# A nanobody against a DUF2262 domain-containing protein

Target, a bacterial DUF2262 domain-containing protein: MTKAELETITVWDENGLGNLSLFIPLFSESLNVVLFPDYDQPREVTDKMTAIVNDLLQIKPEQLGRVKELLWEECLFAFHVADYGVEQQEGETHVEAHLREFGISNAEDALSKGTIKEIHIADEFTNRYAEIKVDTCSDNYISLVVKNGRIIDFGDDGVHLGWFEEDDLYLHKKRQKLMAE

Starting nanobody, numbered sequentially: QVQLQQSGGGLVQAGGSLRLSCAASGRKYRNSAKGWFRQAPGKEREFVGGISRFGLSTTYADSVRGRFTISRDDAKATVYLQMNSLKPEDTAVYYCATLLTSGFRRYPEYAGIWGQGTQVTVSS

This is the structural model for those sequences.
Amino acid sequence: MTKAELETITVWDENGLGNLSLFIPLFSESLNVVLFPDYDQPREVTDKMTAIVNDLLQIKPEQLGRVKELLWEECLFAFHVADYGVEQQEGETHVEAHLREFGISNAEDALSKGTIKEIHIADEFTNRYAEIKVDTCSDNYISLVVKNGRIIDFGDDGVHLGWFEEDDLYLHKKRQKLMAE
Amino acid sequence: QVQLQQSGGGLVQAGGSLRLSCAASGRKYRNSAKGWFRQAPGKEREFVGGISRFGLSTTYADSVRGRFTISRDDAKATVYLQMNSLKPEDTAVYYCATLLTSGFRRYPEYAGIWGQGTQVTVSS
Repeated sequence: MTKAELETITVWDENGLGNLSLFIPLFSESLNVVLFPDYDQPREVTDKMTAIVNDLLQIKPEQLGRVKELLWEECLFAFHVADYGVEQQEGETHVEAHLREFGISNAEDALSKGTIKEIHIADEFTNRYAEIKVDTCSDNYISLVVKNGRIIDFGDDGVHLGWFEEDDLYLHKKRQKLMAE
Repeated sequence: QVQLQQSGGGLVQAGGSLRLSCAASGRKYRNSAKGWFRQAPGKEREFVGGISRFGLSTTYADSVRGRFTISRDDAKATVYLQMNSLKPEDTAVYYCATLLTSGFRRYPEYAGIWGQGTQVTVSS
């Protein structure tokens, strides 16, 4: 898409955010996209926003396997580190009890029982970022982080994209430490 | 549904300390990232600091860095704001919220579900 095409379909709200609907090939569906201008920028589509939109449109369908893997990892992480108040049955581990209660058996379930909500595009950073917002099968709201057209990791709803500027593995490393404890 | 119930706050002398609490009820978002915001009289609501899910990372506004500490106790679904070395300019209503977007510092309306607010007053 061109910048002019993107501007034509963008509606700017009273908070200074750009709102549009795009068909996203990766998910085979139309999603709401929200453009977050950098501090003090005018209400207009930028070259970086356009580049990020085109990054999203070019993510190959084969990357859906990566999405499933990340959502499954998120599910297992959430059930490992948190207590949702699920009662364990005889012979179950803590994680197994949660998987049973939530009806999650595998990565396919992690995707199908979650909801892809919308996409947030940040214009603040040197790298190109998008967040694919997901209501997960573990009842969490997270981001799949797209950096320069690649799905690199997931973060929670408070993820600070600046953590990824120098290290794609920033949050992954922290989760691995917590999982080892 | 999720509700955020705040406690703590009150009147304190400059240089003193307070600890605010924010407890989530319900299952959804109980473990999500949380943030603290504040609003002084006649001013816009501003970001104070945030903590990721399970305490993996914290962030702070420059005005409070080194004085305020955010922590969480996931067994109690509670996030804390420890405020030390308090100054009169820290006087505000403090709010906790879920964090639903990376832009929450510029766009607090997009933070998510909000607590009811807690008054903090720092006297000189």

All structures and outcomes here are computed predictions, untested by experiment.

## CDR2 and CDR3 side chains

For Leu56Ala/Tyr107Gln, the predicted outcome is a loss of affinity against the starting design, which remains the reference, meaning the best design so far. Leu56 in CDR2 rests on target Phe77 and Lys174, and Tyr107 in CDR3 on target Leu17 and Phe36. Both swaps remove nonpolar surface, a plausible cost, but the variant cannot be placed reliably on the target.

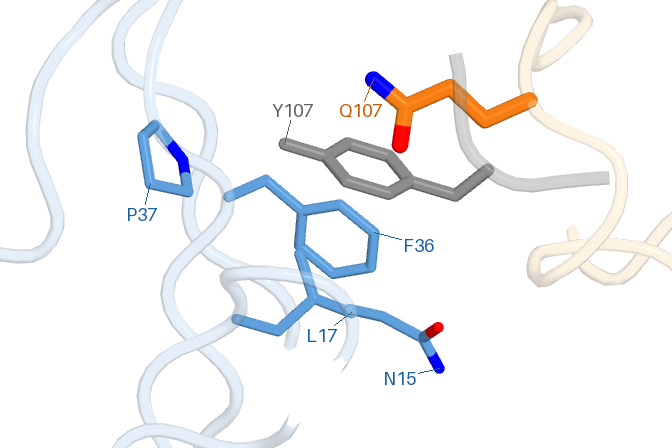
Tyr107Gln overlaid on the earlier pose, with the old side chain gray, the new one orange, and target Leu17, Phe36 and Pro37 blue. Each close-up shows one of several predicted models, with close polar atoms joined by dashes; the description keeps to bonds found in a majority of the models.

The Ser57Gly/Ala111Ser variant is predicted to engage the target far more strongly, and becomes the reference. Ser57 lies against target Trp163 and hydrogen-bonds to target Tyr170, whereas glycine only grazes the tryptophan. Position 111 makes no lasting contact either way. Although binder Ser102 gains a backbone hydrogen bond to target Glu131, the contacts do not explain so large a gain.

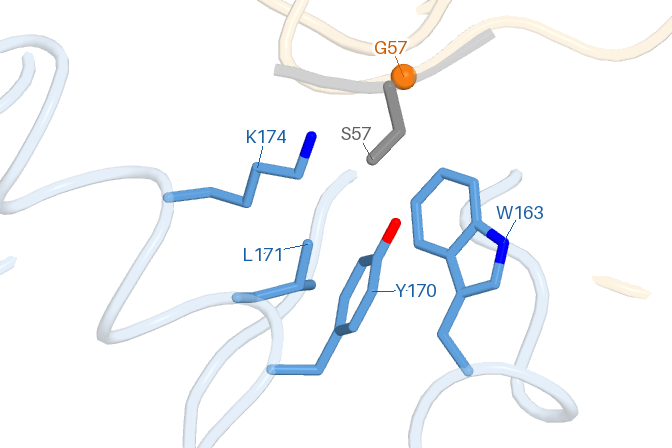
Ser57Gly beside target Trp163 and Tyr170.

Phe54Leu/Ser102Ile gets a computed call of far worse. Phe54 covers target Phe77, Ala78, Val81 and Ala82; leucine loses both alanines. Ile102 touches more of the target than serine does, including His120, Ile121 and Ala122, but gives up both hydrogen bonds to target Glu131. Pressing a hydrocarbon against a carboxylate may cost more than the added packing returns.

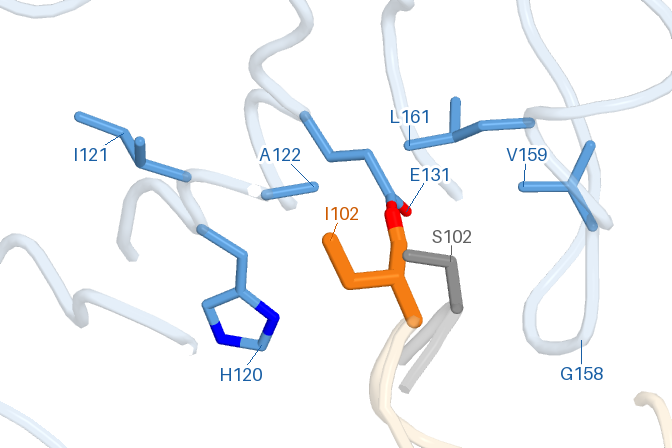
Ser102Ile among target His120, Ala122, Glu131 and Leu161.

## Around the target's Asp157 loop

With Leu99Asn/Arg105Leu, affinity is predicted to fall. Leu99 only brushes the target, while Asn99 meets target Tyr141 and bonds through its backbone to target Asp157. However, binder Tyr29 and Leu100 lose their packing on that tyrosine, and Leu100 its backbone hydrogen bond to target Lys133. Leu105 also forfeits arginine's hydrogen bond to target His160.

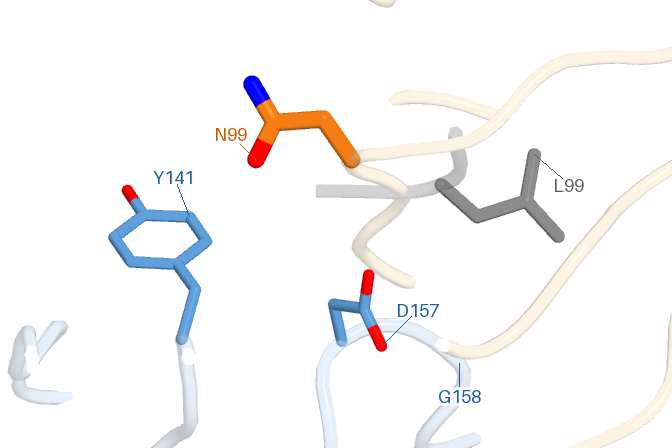
Leu99Asn near target Tyr141, Asp157 and Gly158.

The Ala33His/Ser102Met variant is expected to bind far less strongly than the reference. Ala33 in CDR1 hydrogen-bonds through its backbone to target Asp157, and Ser102 sits against target Glu131 and Leu161. Larger side chains may prevent such close approaches, though no dependable pose emerges to show it.

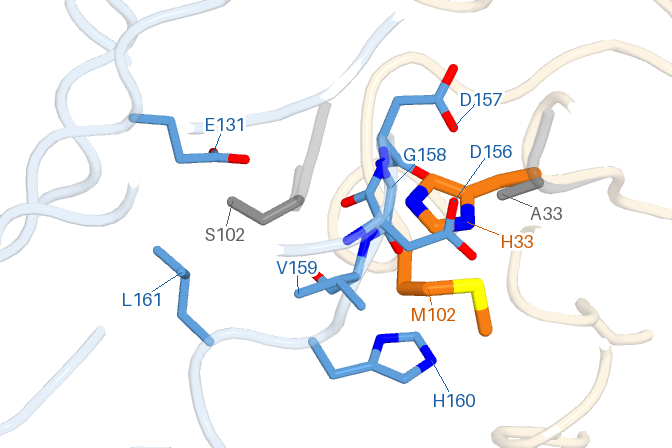
Ala33His/Ser102Met overlaid on the earlier pose, with target Glu131, Asp157 and Leu161.

## The target's helices and strands

For Phe54Tyr/Tyr110Glu, the computed call is worse. Tyr54 keeps most of phenylalanine's helix contacts, missing only target Ala78. Tyr110 spans target Leu17, Phe36 and His120 and hydrogen-bonds to target Glu118 and His120, whereas glutamate merely skims target Asn15. Losing a residue that supplies both a ring and a hydroxyl seems the likelier cost.

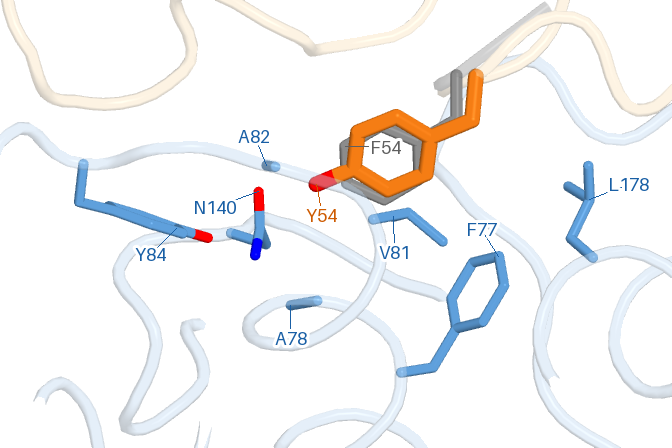
Phe54Tyr against target Phe77, Ala78, Val81 and Ala82.

The prediction for Asn31Ile/Gly57Asp is a loss of affinity. Ile31 turns glancing contact into packing on target Ala78, Ala82 and Asn140. Asp57 reaches further than glycine, lying on target Trp163, hydrogen-bonding to target Tyr170 and forming a salt bridge with target Lys174. Binder Phe54 and Leu56 lose some helix packing, however, so the new contacts may come at the expense of how CDR2 sits.

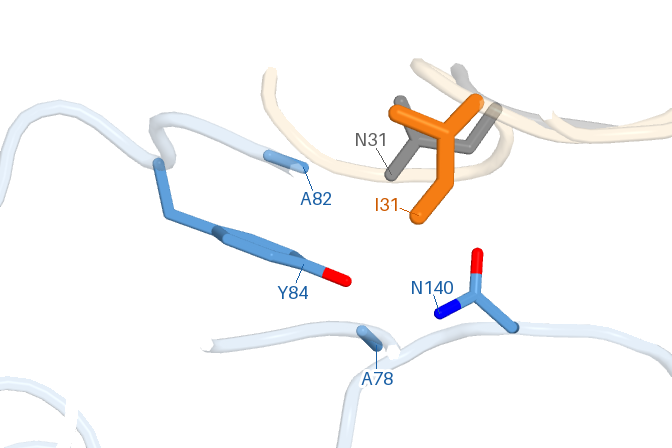
Asn31Ile beside target Ala78, Ala82 and Asn140.

The Leu100Ile/Phe104Trp variant is modelled as binding less strongly than the reference. Isoleucine preserves leucine's backbone bond to target Lys133 and its packing on target Tyr141. Phe104 rests on target Gly158, but tryptophan hardly touches that loop. The larger ring may fit poorly, although these small contact changes leave the cause uncertain.

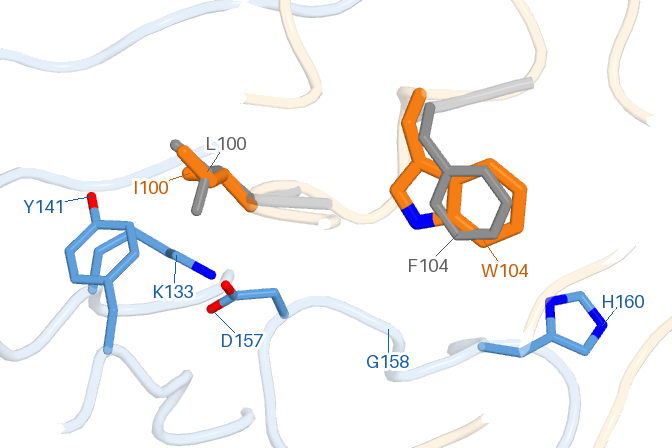
Leu100Ile/Phe104Trp with target Lys133, Tyr141 and Gly158.

Arg30Tyr/Phe54Tyr comes out worse in the prediction. Either residue at position 30 only grazes target Asp83, and Tyr54 again misses target Ala78. Elsewhere, binder Arg53 trades its salt bridge with target Glu74 for one with target Asp157, and binder Tyr110 loses its bond to target Glu118 and its packing on target His120. Neither swap clearly accounts for these shifts.

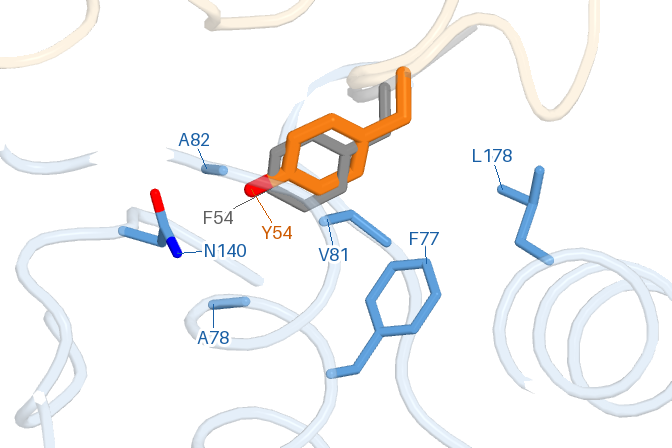
Phe54Tyr with target Phe77, Val81, Ala82 and Asn140.

For Arg27Lys/Phe54Leu, the predicted outcome is a large loss of affinity. Arg27 lies on target Tyr84 and Phe102 and pairs with target Asp139; lysine keeps the charge but lacks the flat guanidinium group. Leu54 takes the aromatic ring away from the target helix. The variant has no trustworthy pose. Both steps containing Phe54Leu fare badly, which suggests that the ring matters without isolating it.

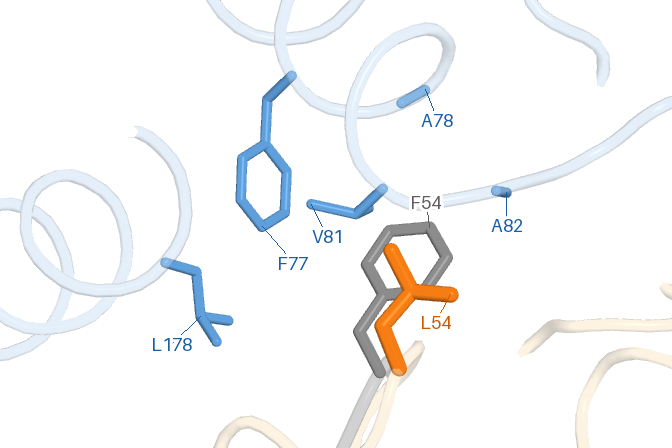
Phe54Leu near target Phe77, Ala78, Val81 and Ala82.

## Along CDR3

The Leu100Asn/Tyr107Arg variant is predicted to engage the target far less strongly than the reference. Asn100 loses the backbone bond to target Lys133 and scarcely reaches target Tyr141. Arg107 hydrogen-bonds to the target backbone at Asn15 and Pro37 but abandons tyrosine's packing on target Leu17 and Phe36. Polar groups appear to be poor substitutes on these hydrophobic patches.

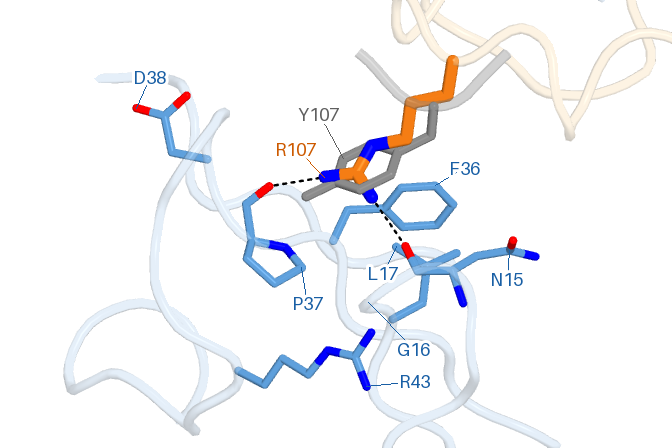
Tyr107Arg beside target Asn15, Leu17, Phe36 and Pro37.

Leu99Ala/Tyr110Arg draws a computed call of worse. Alanine, like leucine, only brushes target Asp157 and Gly158. Arg110 retains packing on target Leu17 but loses tyrosine's contacts with target Phe36, Glu118 and His120. Both charges have now appeared at position 110 in variants predicted to bind more weakly, pointing to a preference for the aromatic residue.

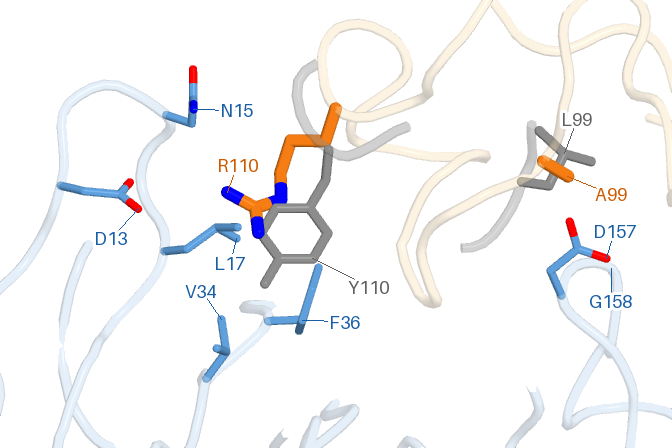
Leu99Ala/Tyr110Arg with target Leu17, Phe36, Asp157 and Gly158.

## From target His160 to His120 and the helix patch

For Thr59Asn/Phe104Gly, the predicted outcome is a gain of affinity, and both swaps join the reference. Asn59 settles against target His160, which threonine hardly reaches, while Gly104 gives up the contact with target Gly158. Binder Thr58 gains a backbone hydrogen bond to target Trp163, and binder Thr101 bonds to target Glu131 as Ser102's side chain lets go. Removing the ring may let CDR3 resettle, but either swap could be responsible.

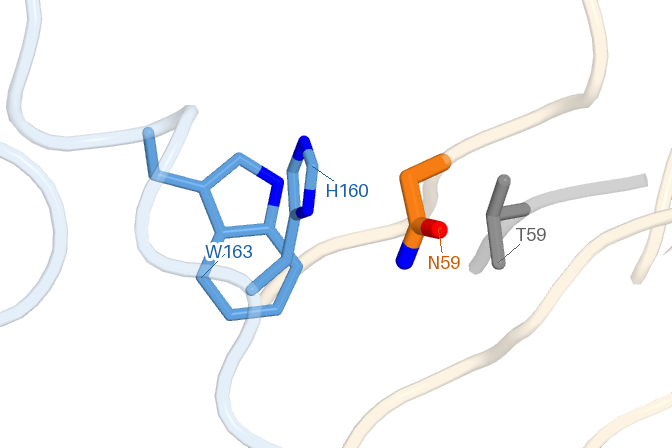
Thr59Asn beside target His160 and Trp163.

The Thr101Tyr/Ser102Leu variant is expected to bind far less strongly than this new reference. Thr101 touches target Phe36 and hydrogen-bonds to target His120 and Glu131, while Ser102 lies against target Leu161. No reliable placement is found for the variant. Crowding is a reasonable inference, since every step that enlarges position 102 brings a large predicted loss.

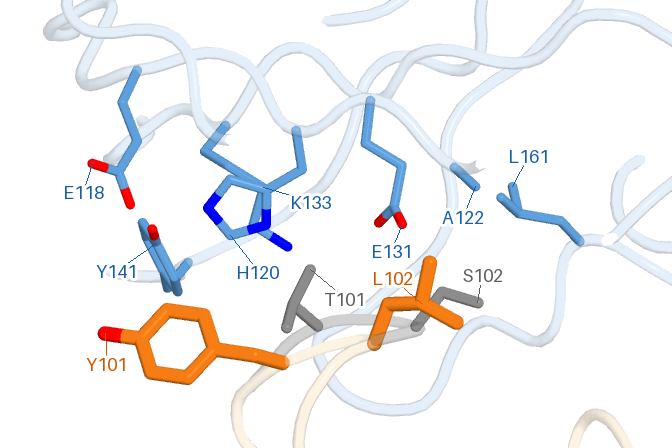
Thr101Tyr/Ser102Leu near target His120, Glu131 and Leu161.

Phe54Tyr/Thr101Ser receives a computed call of better, and both swaps are kept. Tyr54 covers target Phe77, Val81 and Ala82, where this reference's phenylalanine covers only the first two. Ser101 loses contact with target Phe36 but preserves both hydrogen bonds. Binder Arg53 gains a salt bridge with target Asp157, and binder Ser102 a hydrogen bond to the backbone of target Leu161. Because Phe54Tyr also appears in two losing steps, its value may depend on the residues around it.

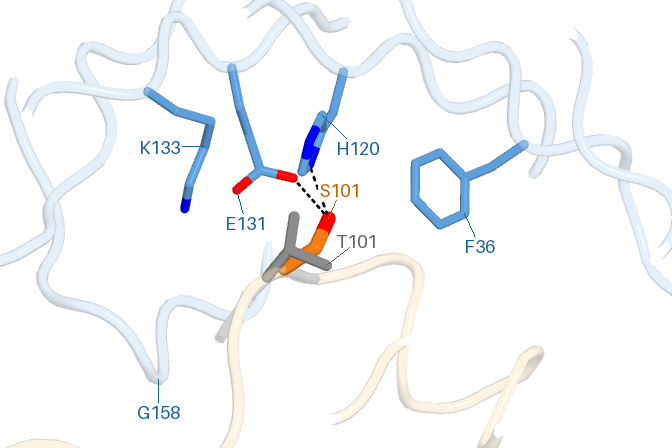
Thr101Ser among target Phe36, His120 and Glu131.

## The whole interface

The best design carries Phe54Tyr/Ser57Gly/Thr59Asn/Thr101Ser/Phe104Gly/Ala111Ser. It is predicted to bind far better than the starting nanobody, through a confidently modelled interface.

Final nanobody: QVQLQQSGGGLVQAGGSLRLSCAASGRKYRNSAKGWFRQAPGKEREFVGGISRYGLGTNYADSVRGRFTISRDDAKATVYLQMNSLKPEDTAVYYCATLLSSGGRRYPEYSGIWGQGTQVTVSS

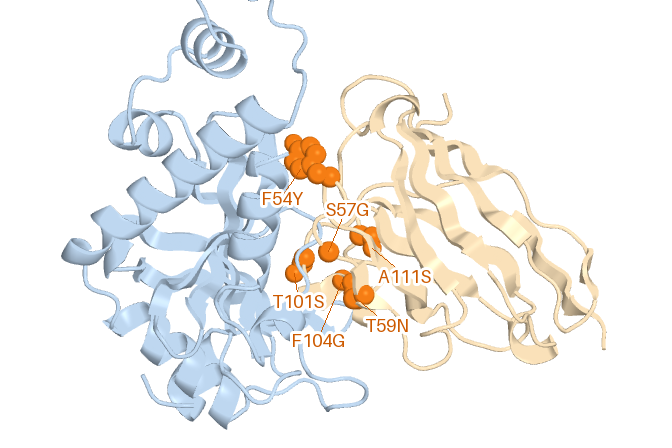
The final complex, with the target pale blue, the binder pale orange and the side chains that differ from the start as orange spheres.

Every step pairs two swaps, so preferences at single positions remain inferences. In CDR3, the predictions favor small hydroxyl side chains at 101 and 102, facing target His120, Glu131 and Leu161. They favor tyrosines at 107 and 110 over target Leu17 and Phe36, and leucine at 100 against target Tyr141, with its backbone bonded to target Lys133.

In CDR2, they favor an aromatic ring at 54 and leucine at 56 against the target helices. Glycine at 57 and asparagine at 59 accompany predicted gains, as does glycine at 104 in CDR3. Binder Arg53 and Arg106, never swapped, supply salt bridges to acidic target residues.

The changes to avoid, on these predictions, are bulk at 101 or 102, leucine at 54, and charged or amide side chains in place of Leu100, Tyr107 or Tyr110, even when they offer new contacts.